Designing a minibinder against the anti-sigma F factor antagonist

The target is the anti-sigma F factor antagonist from Bacillota.

Target sequence: MWLEKKGEALIVRLEGELDHHYASKIKDGIDGAIMVGDVRKIIFDFSRVVFMDSSGIGTIIGRYKLMQAVGGSVCAFGMSKRLNKIIAMSGILKIITIYKTEQEATGGCG

Starting binder, 66 residues: SPLMSEEEVVREYREFERRPFAFLEREFAGDPEGQRFVRRLRENSAGDLARILATTRALRRRKRAQ

This is the structural model for those sequences.
């Protein structure tokens, strides 16, 4: 996991399998960055993510709800074919927009 | 955008969960593994509410101190 701040956007670069351990690190990283301030948008980079279990998906949903509570927004980019079925079945597409590219996400999120 | 009150956070959390989880329950109707997956999502989501409220409280305290 790598966090990159671009203005008020926090880009959360993820890779591999989002399991219980990874989910905990994502929550700590994002919630910590929000507490520092100036985070109005969270942009998840899924381009190197190959799998999510229920902990991984629940973390994405939970960070969406957290951003709603603080007046911000969440989106993502880079969904792979491997993730496509998992993401479609998870209902994440009902709550966030997933763009093809980082540039589209940066321009469209919020 | 102003911070939501704790009452608003709880209400919006519950209303928001109802729609996506109802959708997933329909998609996984007749699929025991899918139903178990949705149940785990509900449990993870419920546990996260306390964290969301704690973060919102901490942000309010910082705003008042500024």
């Amino acid at each position: 996991m790598w966090l990159e701040k671009k203005g008020e956007a926090l880009i959360v670069r993820l890779e591999g399998e989002l399991d219980h351990h990874y989910a905990s690190k994502i929550k700590d990283g994002i919630d910590g960055a929000i507490m520092v301030g100036d985070v109005r948008k969270i942009i998840f980079d899924f381009s190197r993510v190959v799998f999510m279990d229920s902990s991984g998906i629940g973390t994405i949903i939970g960070r969406y709800k957290l951003m709603q509570a603080v007046g911000g927004s969440v989106c993502a980019f880079g969904m792979s074919k491997r993730l496509n079925k998992i993401i479609a079945m998870s209902g994440i597409l009902k709550i966030i927009t997933i763009y093809k590219t980082e540039q589209e996400a940066t321009g469209g999120c919020g | 955008s102003p911070l939501m009150s704790e009452e608003e956070v709880v209400r919006e959390y519950r209303e928001f969960e109802r729609r996506p989880f109802a959708f997933l329950e329909r998609e996984f109707a007749g699929d025991p593994e899918g139903q178990r997956f949705v149940r785990r999502l509900r449990e993870n989501s419920a546990g996260d509410l306390a964290r969301i409220l704690a973060t919102t409280r901490a942000l309010r305290r910082r705003k008042r101190a500024q």

All structures and effects on binding described here are computed predictions, not measurements.

The first trial, R64A in the binder's second helix, brings no predicted change in binding. The starting design has no reliable placement on the target, and the alanine finds no lasting partner. With so little to compare, the tie says little, and the starting design remains the baseline.

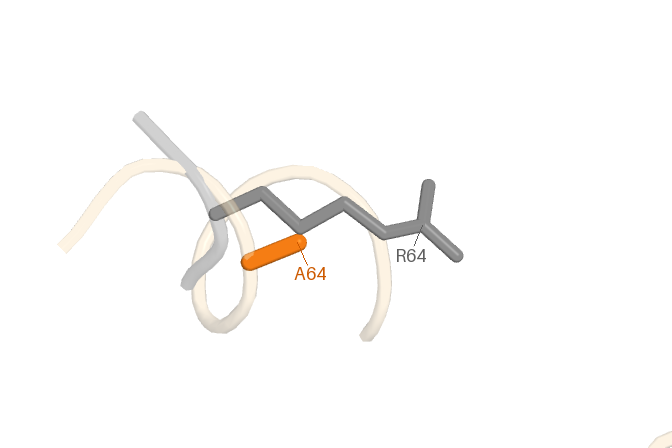
R64A, with no target residue near enough to draw; close-ups show the old side chain in gray, the new one in orange and target residues in blue. These views use one predicted model apiece and draw its polar contacts as dashes; some don't hold up in repeat predictions, and the text doesn't count them.

Where F23D is made, in the first helix, predicted affinity stays about the same. The aspartate forms a salt bridge with target K94, but that pairing brings no clear gain over the uncertainly docked baseline, and the edit is not kept.

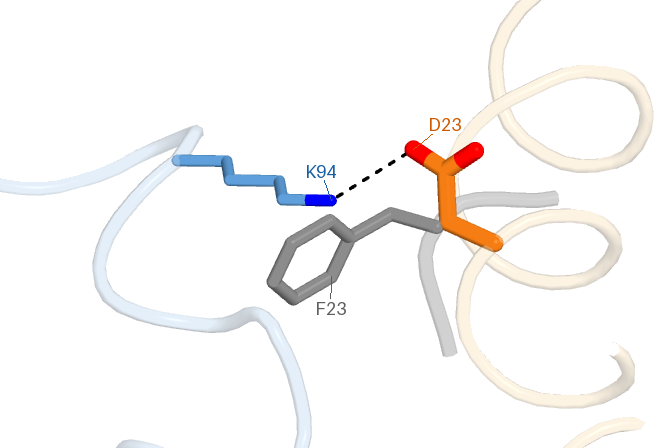
F23D beside target K94.

With F37Y, in the second helix, the modelled interaction is less favoured. Tyrosine adds only a hydroxyl to the ring, but neither version docks convincingly, so there are no trustworthy contacts to explain the loss.

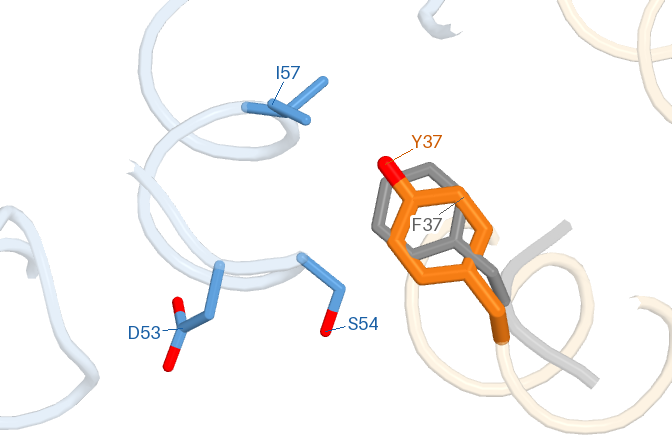
F37Y with target D53, S54 and I57.

In terms of predicted binding, Y13D in the first helix is an improvement. The binder now settles into a defined position, although the aspartate itself holds no consistent contact with the target. Trading an aromatic ring for a small acid may act indirectly, perhaps by discouraging competing placements. This design becomes the baseline.

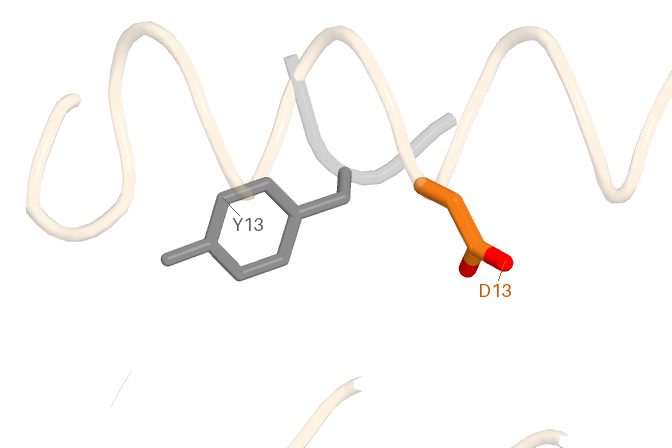
Y13D, with the old binder overlaid on the new pose and no target residue close enough to show.

The next trial pairs F23Y with D48F and gives a large predicted regression. In the baseline, binder F23 rests against target I95, while D48, on the second helix, forms salt bridges with target K27 and R63. The variant can no longer be placed reliably. Putting a bulky ring where an acid met basic residues is a plausible cause, but the hydroxyl added at position 23 could also contribute.

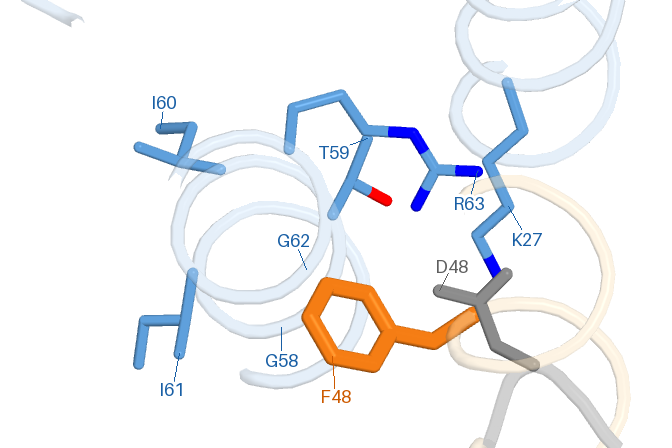
D48F among target K27, G58, G62, R63 and their neighbours.

When F28N and T55I are made together, predicted affinity climbs. In the first helix, F28 lay against target S90, and the asparagine instead hydrogen-bonds to the backbone of target M89. In the second, the isoleucine keeps the threonine's contact with target L66 and also reaches target D31; its extra hydrocarbon should suit a leucine neighbour.

Elsewhere, binder D13 gains a salt bridge with target K65, and binder E33 meets target K85 and M89, while a few contacts lapse, including that of binder F23 with target I95. Neither edit can take the credit alone, and both enter the baseline.

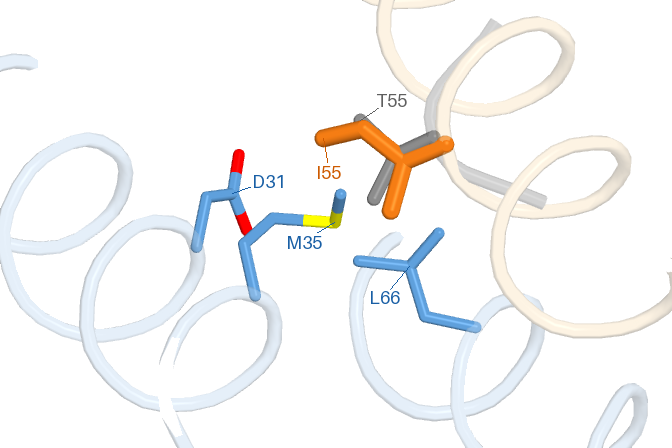
T55I with target D31, M35 and L66.

With D48I, the interaction is predicted to weaken. The isoleucine lies against target G62 and K65 but cannot replace the aspartate's salt bridges to target K27 and R63. The binder's N-terminus picks up contacts around target A69 to G71, without making up the loss. Both hydrophobic replacements at position 48 have been in poorer designs, which suggests that this basic patch prefers an acid.

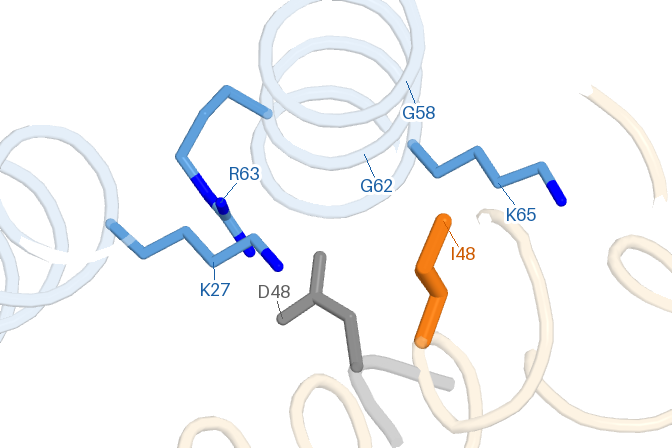
D48I with target K27, G62, R63 and K65.

I52M, in the second helix, is a step backward in modelled binding. The isoleucine touches target G62 and K65, whereas the methionine keeps only G62. A compact, branched side chain probably fills this spot better than a longer, more flexible one.

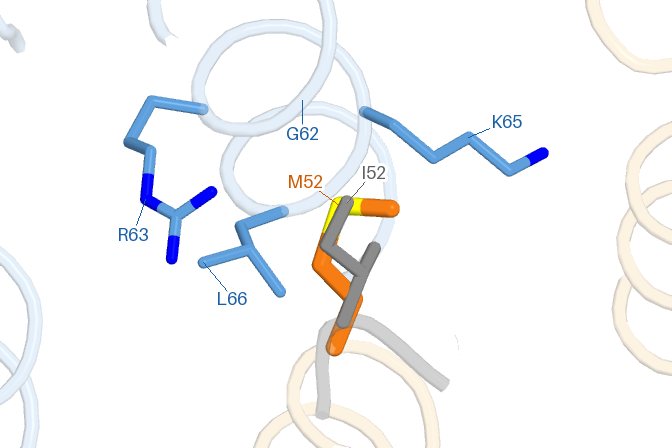
I52M with target G62, R63, K65 and L66.

F37S is a predicted regression from the baseline. With the binder now docked, F37 sits in a largely hydrophobic patch formed by target S54, I57, I86, M89 and S90. Serine holds on to none of it, and the salt bridge from binder E33 to target K85 goes too. Binder F23 and L24 pick up target I95 and I61, but these apparently cannot replace the ring.

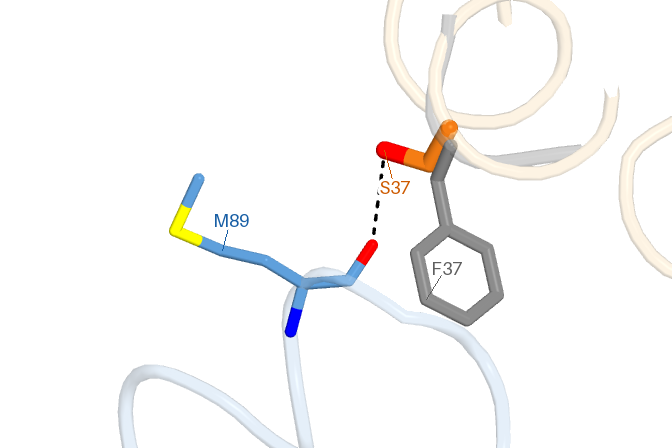
F37S near target M89, with the old binder overlaid on the new pose.

Where L3K and L41H are combined, computed affinity slips. Binder L3, in the N-terminal loop, has no regular partner, and the lysine only grazes target R40, V70 and G71. L41, a turn along the helix from F37, nestles against target S54 and I57; the histidine gives these up for target G58, and binder F37 loses target I86. A polar ring in this hydrophobic cluster is the likelier culprit, though the edits are not tested separately.

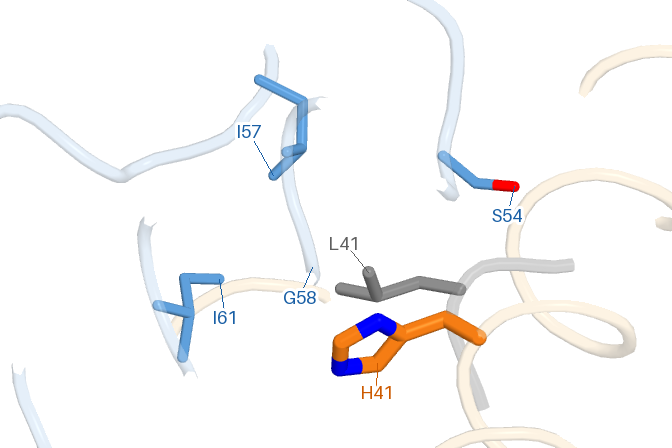
L41H with target S54, I57, G58 and I61.

Restoring two original residues with D13Y and N28F makes the modelled interaction less favourable. The tyrosine still touches target K65 but cannot form a salt bridge, and the phenylalanine leans on target M89 without the backbone hydrogen bond. Binder E33 also loses target K85 and M89. The polar pair appears to serve better than the aromatic pair, although their individual shares remain unknown.

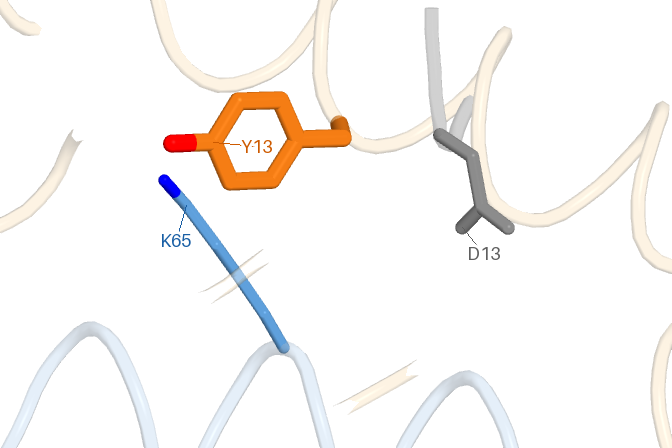
D13Y beside target K65, with the old binder overlaid on the new pose.

For predicted binding, L24M in the first helix is neither a gain nor a loss. Leucine contacts target S90 and G91, while methionine keeps S90 and trades G91 for I61. Binder F23 regains target I95, and binder N44 loses a hydrogen bond to target S55. One hydrophobic side chain seems about as good as the other, and the baseline keeps its leucine.

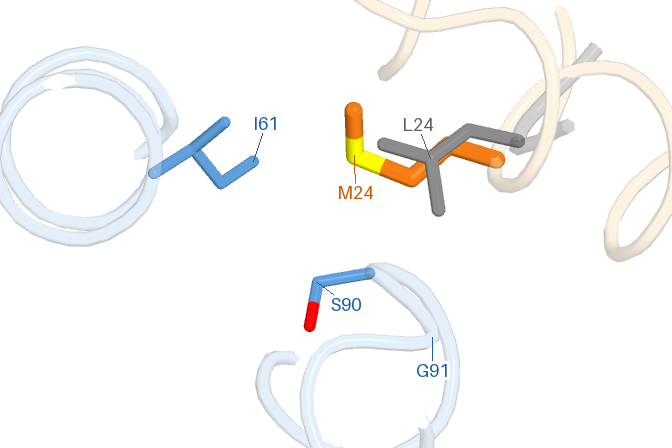
L24M with target I61, S90 and G91.

R40W, in the second helix, produces a large predicted regression. The arginine only brushes target S54, yet with tryptophan the binder has no dependable placement at all. So faint a contact does not explain the result. The rigid indole may crowd the target near S54, or losing the charge may unsettle the binder.

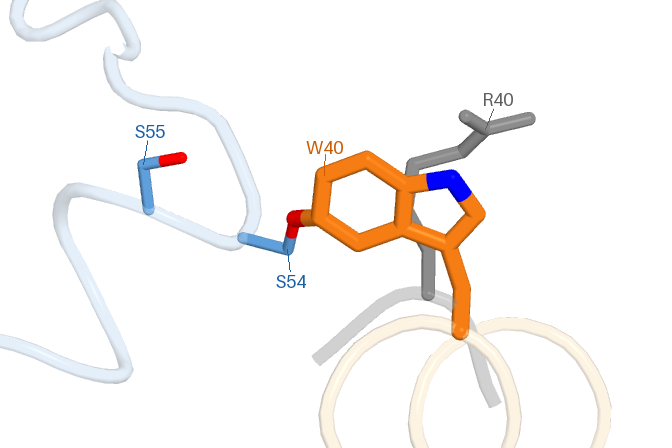
R40W with target S54 and S55.

When L24Q and F37N are made together, predicted affinity falls. The glutamine stays against target S90, as the leucine did, and adds hydrogen bonds to the backbone of target M89 and S90. The asparagine abandons the phenylalanine's hydrophobic patch and just grazes target S54. The binder shifts, and its E33 loses target K85 and M89. The loss agrees with F37S, though it leaves the effect of L24Q itself unresolved.

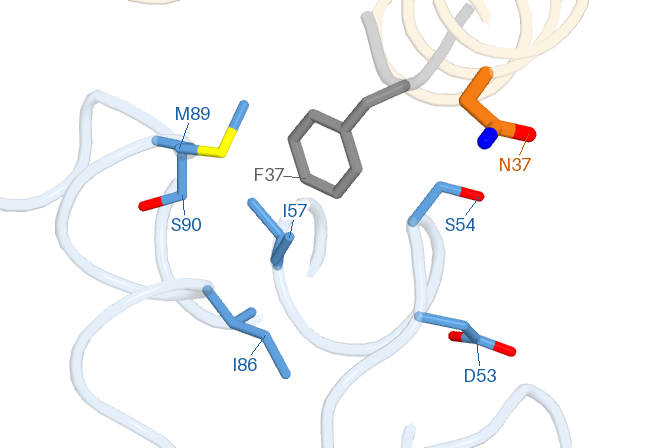
F37N with target S54, I57, I86, M89 and S90.

With L3Q, the modelled interaction is essentially unaffected. Neither leucine nor glutamine keeps hold of the target from this loop position, and the baseline stands. That tolerance adds to the suspicion that L41H caused the earlier loss when paired with L3K.

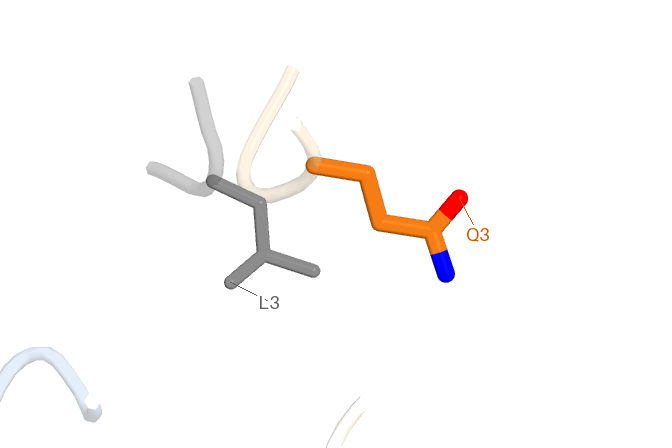
L3Q, with the old binder overlaid on the new pose and no target residue within drawing range.

In predicted binding, N28D with R51P is a step backward. Aspartate lacks the asparagine's side-chain hydrogen-bond donor, and the link to the target M89 backbone disappears. Binder R51 formed salt bridges with target D28 and D31 and a hydrogen bond to the backbone of target K27, despite lying near the like charge of target R63. Proline keeps none of these and may also distort the second helix; binder D48 and I52 both lose contacts nearby. Either edit could be responsible.

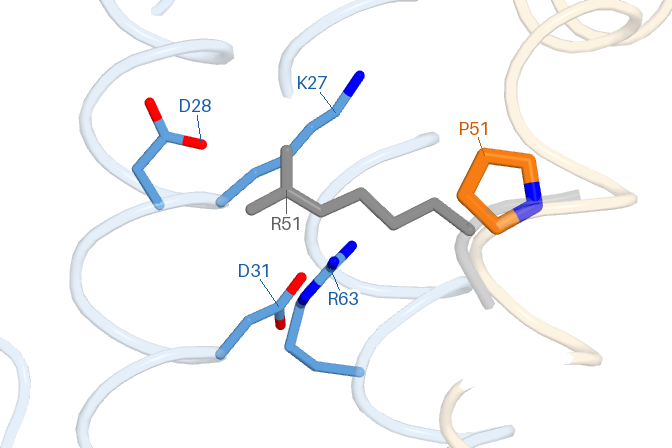
R51P with target K27, D28, D31 and R63.

P20F, in the first helix, gives a large predicted improvement. Proline made no lasting contact, whereas phenylalanine settles against target I61, G91 and I95. The ring probably covers a hydrophobic patch that was underused, and removing proline may also help the helix. The N-terminal loop engages too, with binder L3 against target V70 and binder M4 touching target Q68 and hydrogen-bonding backbone to backbone with A69. Binder D48 lets go of target K27 and now pairs with K65, and binder N44 loses its bond to target S55. The edit is kept.

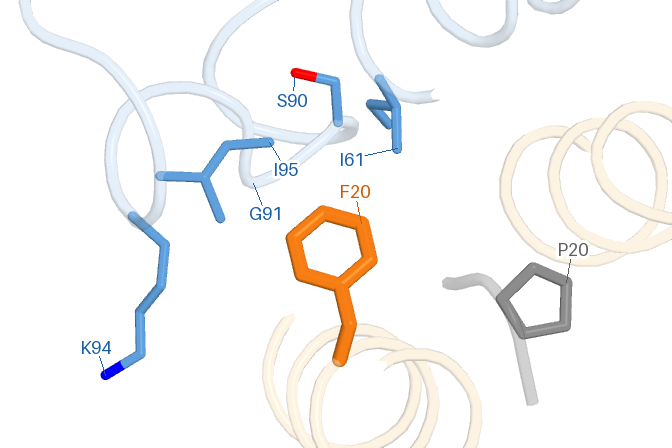
P20F with target I61, S90, G91, K94 and I95, the old binder overlaid on the new pose.

This design, carrying Y13D, P20F, F28N and T55I, is the best of the run. It has a confidently modelled interface and is predicted to bind far better than the start.

Final sequence: SPLMSEEEVVREDREFERRFFAFLERENAGDPEGQRFVRRLRENSAGDLARILAITRALRRRKRAQ

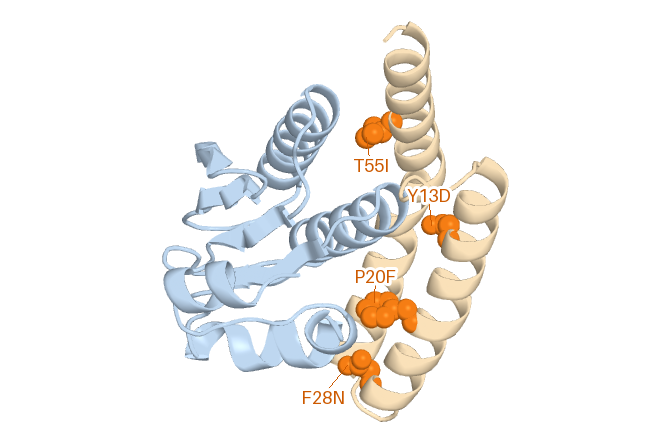
The final complex, with the target in pale blue, the binder in pale orange and the side chains that differ from the start as orange spheres.

The predictions favour a binder that covers the target's hydrophobic surface with both helices. From the first, F16 and F20 lie over target I61 and I95, and position 24 accepts leucine or methionine beside target S90. From the second, F37 covers target I57, I86 and M89, with L41 alongside on I57 and I61. Branched hydrophobic residues at binder positions 52 and 55 meet target L66.

Around that core, the favoured designs match the target's charges. Binder D13, E17 and D48 pair with target K65, binder D31 and E33 with target K85, and binder R51 with target D28 and D31. Binder N28 offers a hydrogen bond to the target M89 backbone. Several of these residues, including F16, E17, D31 and E33, were never varied, so their roles rest on modelled contacts alone.

The predictions argue against small polar residues at binder position 37, tryptophan at 40, a hydrophobic residue at 48 and methionine at 52. Histidine at 41, aspartate at 28 and proline at 51 are also best avoided, though each was seen only alongside another edit.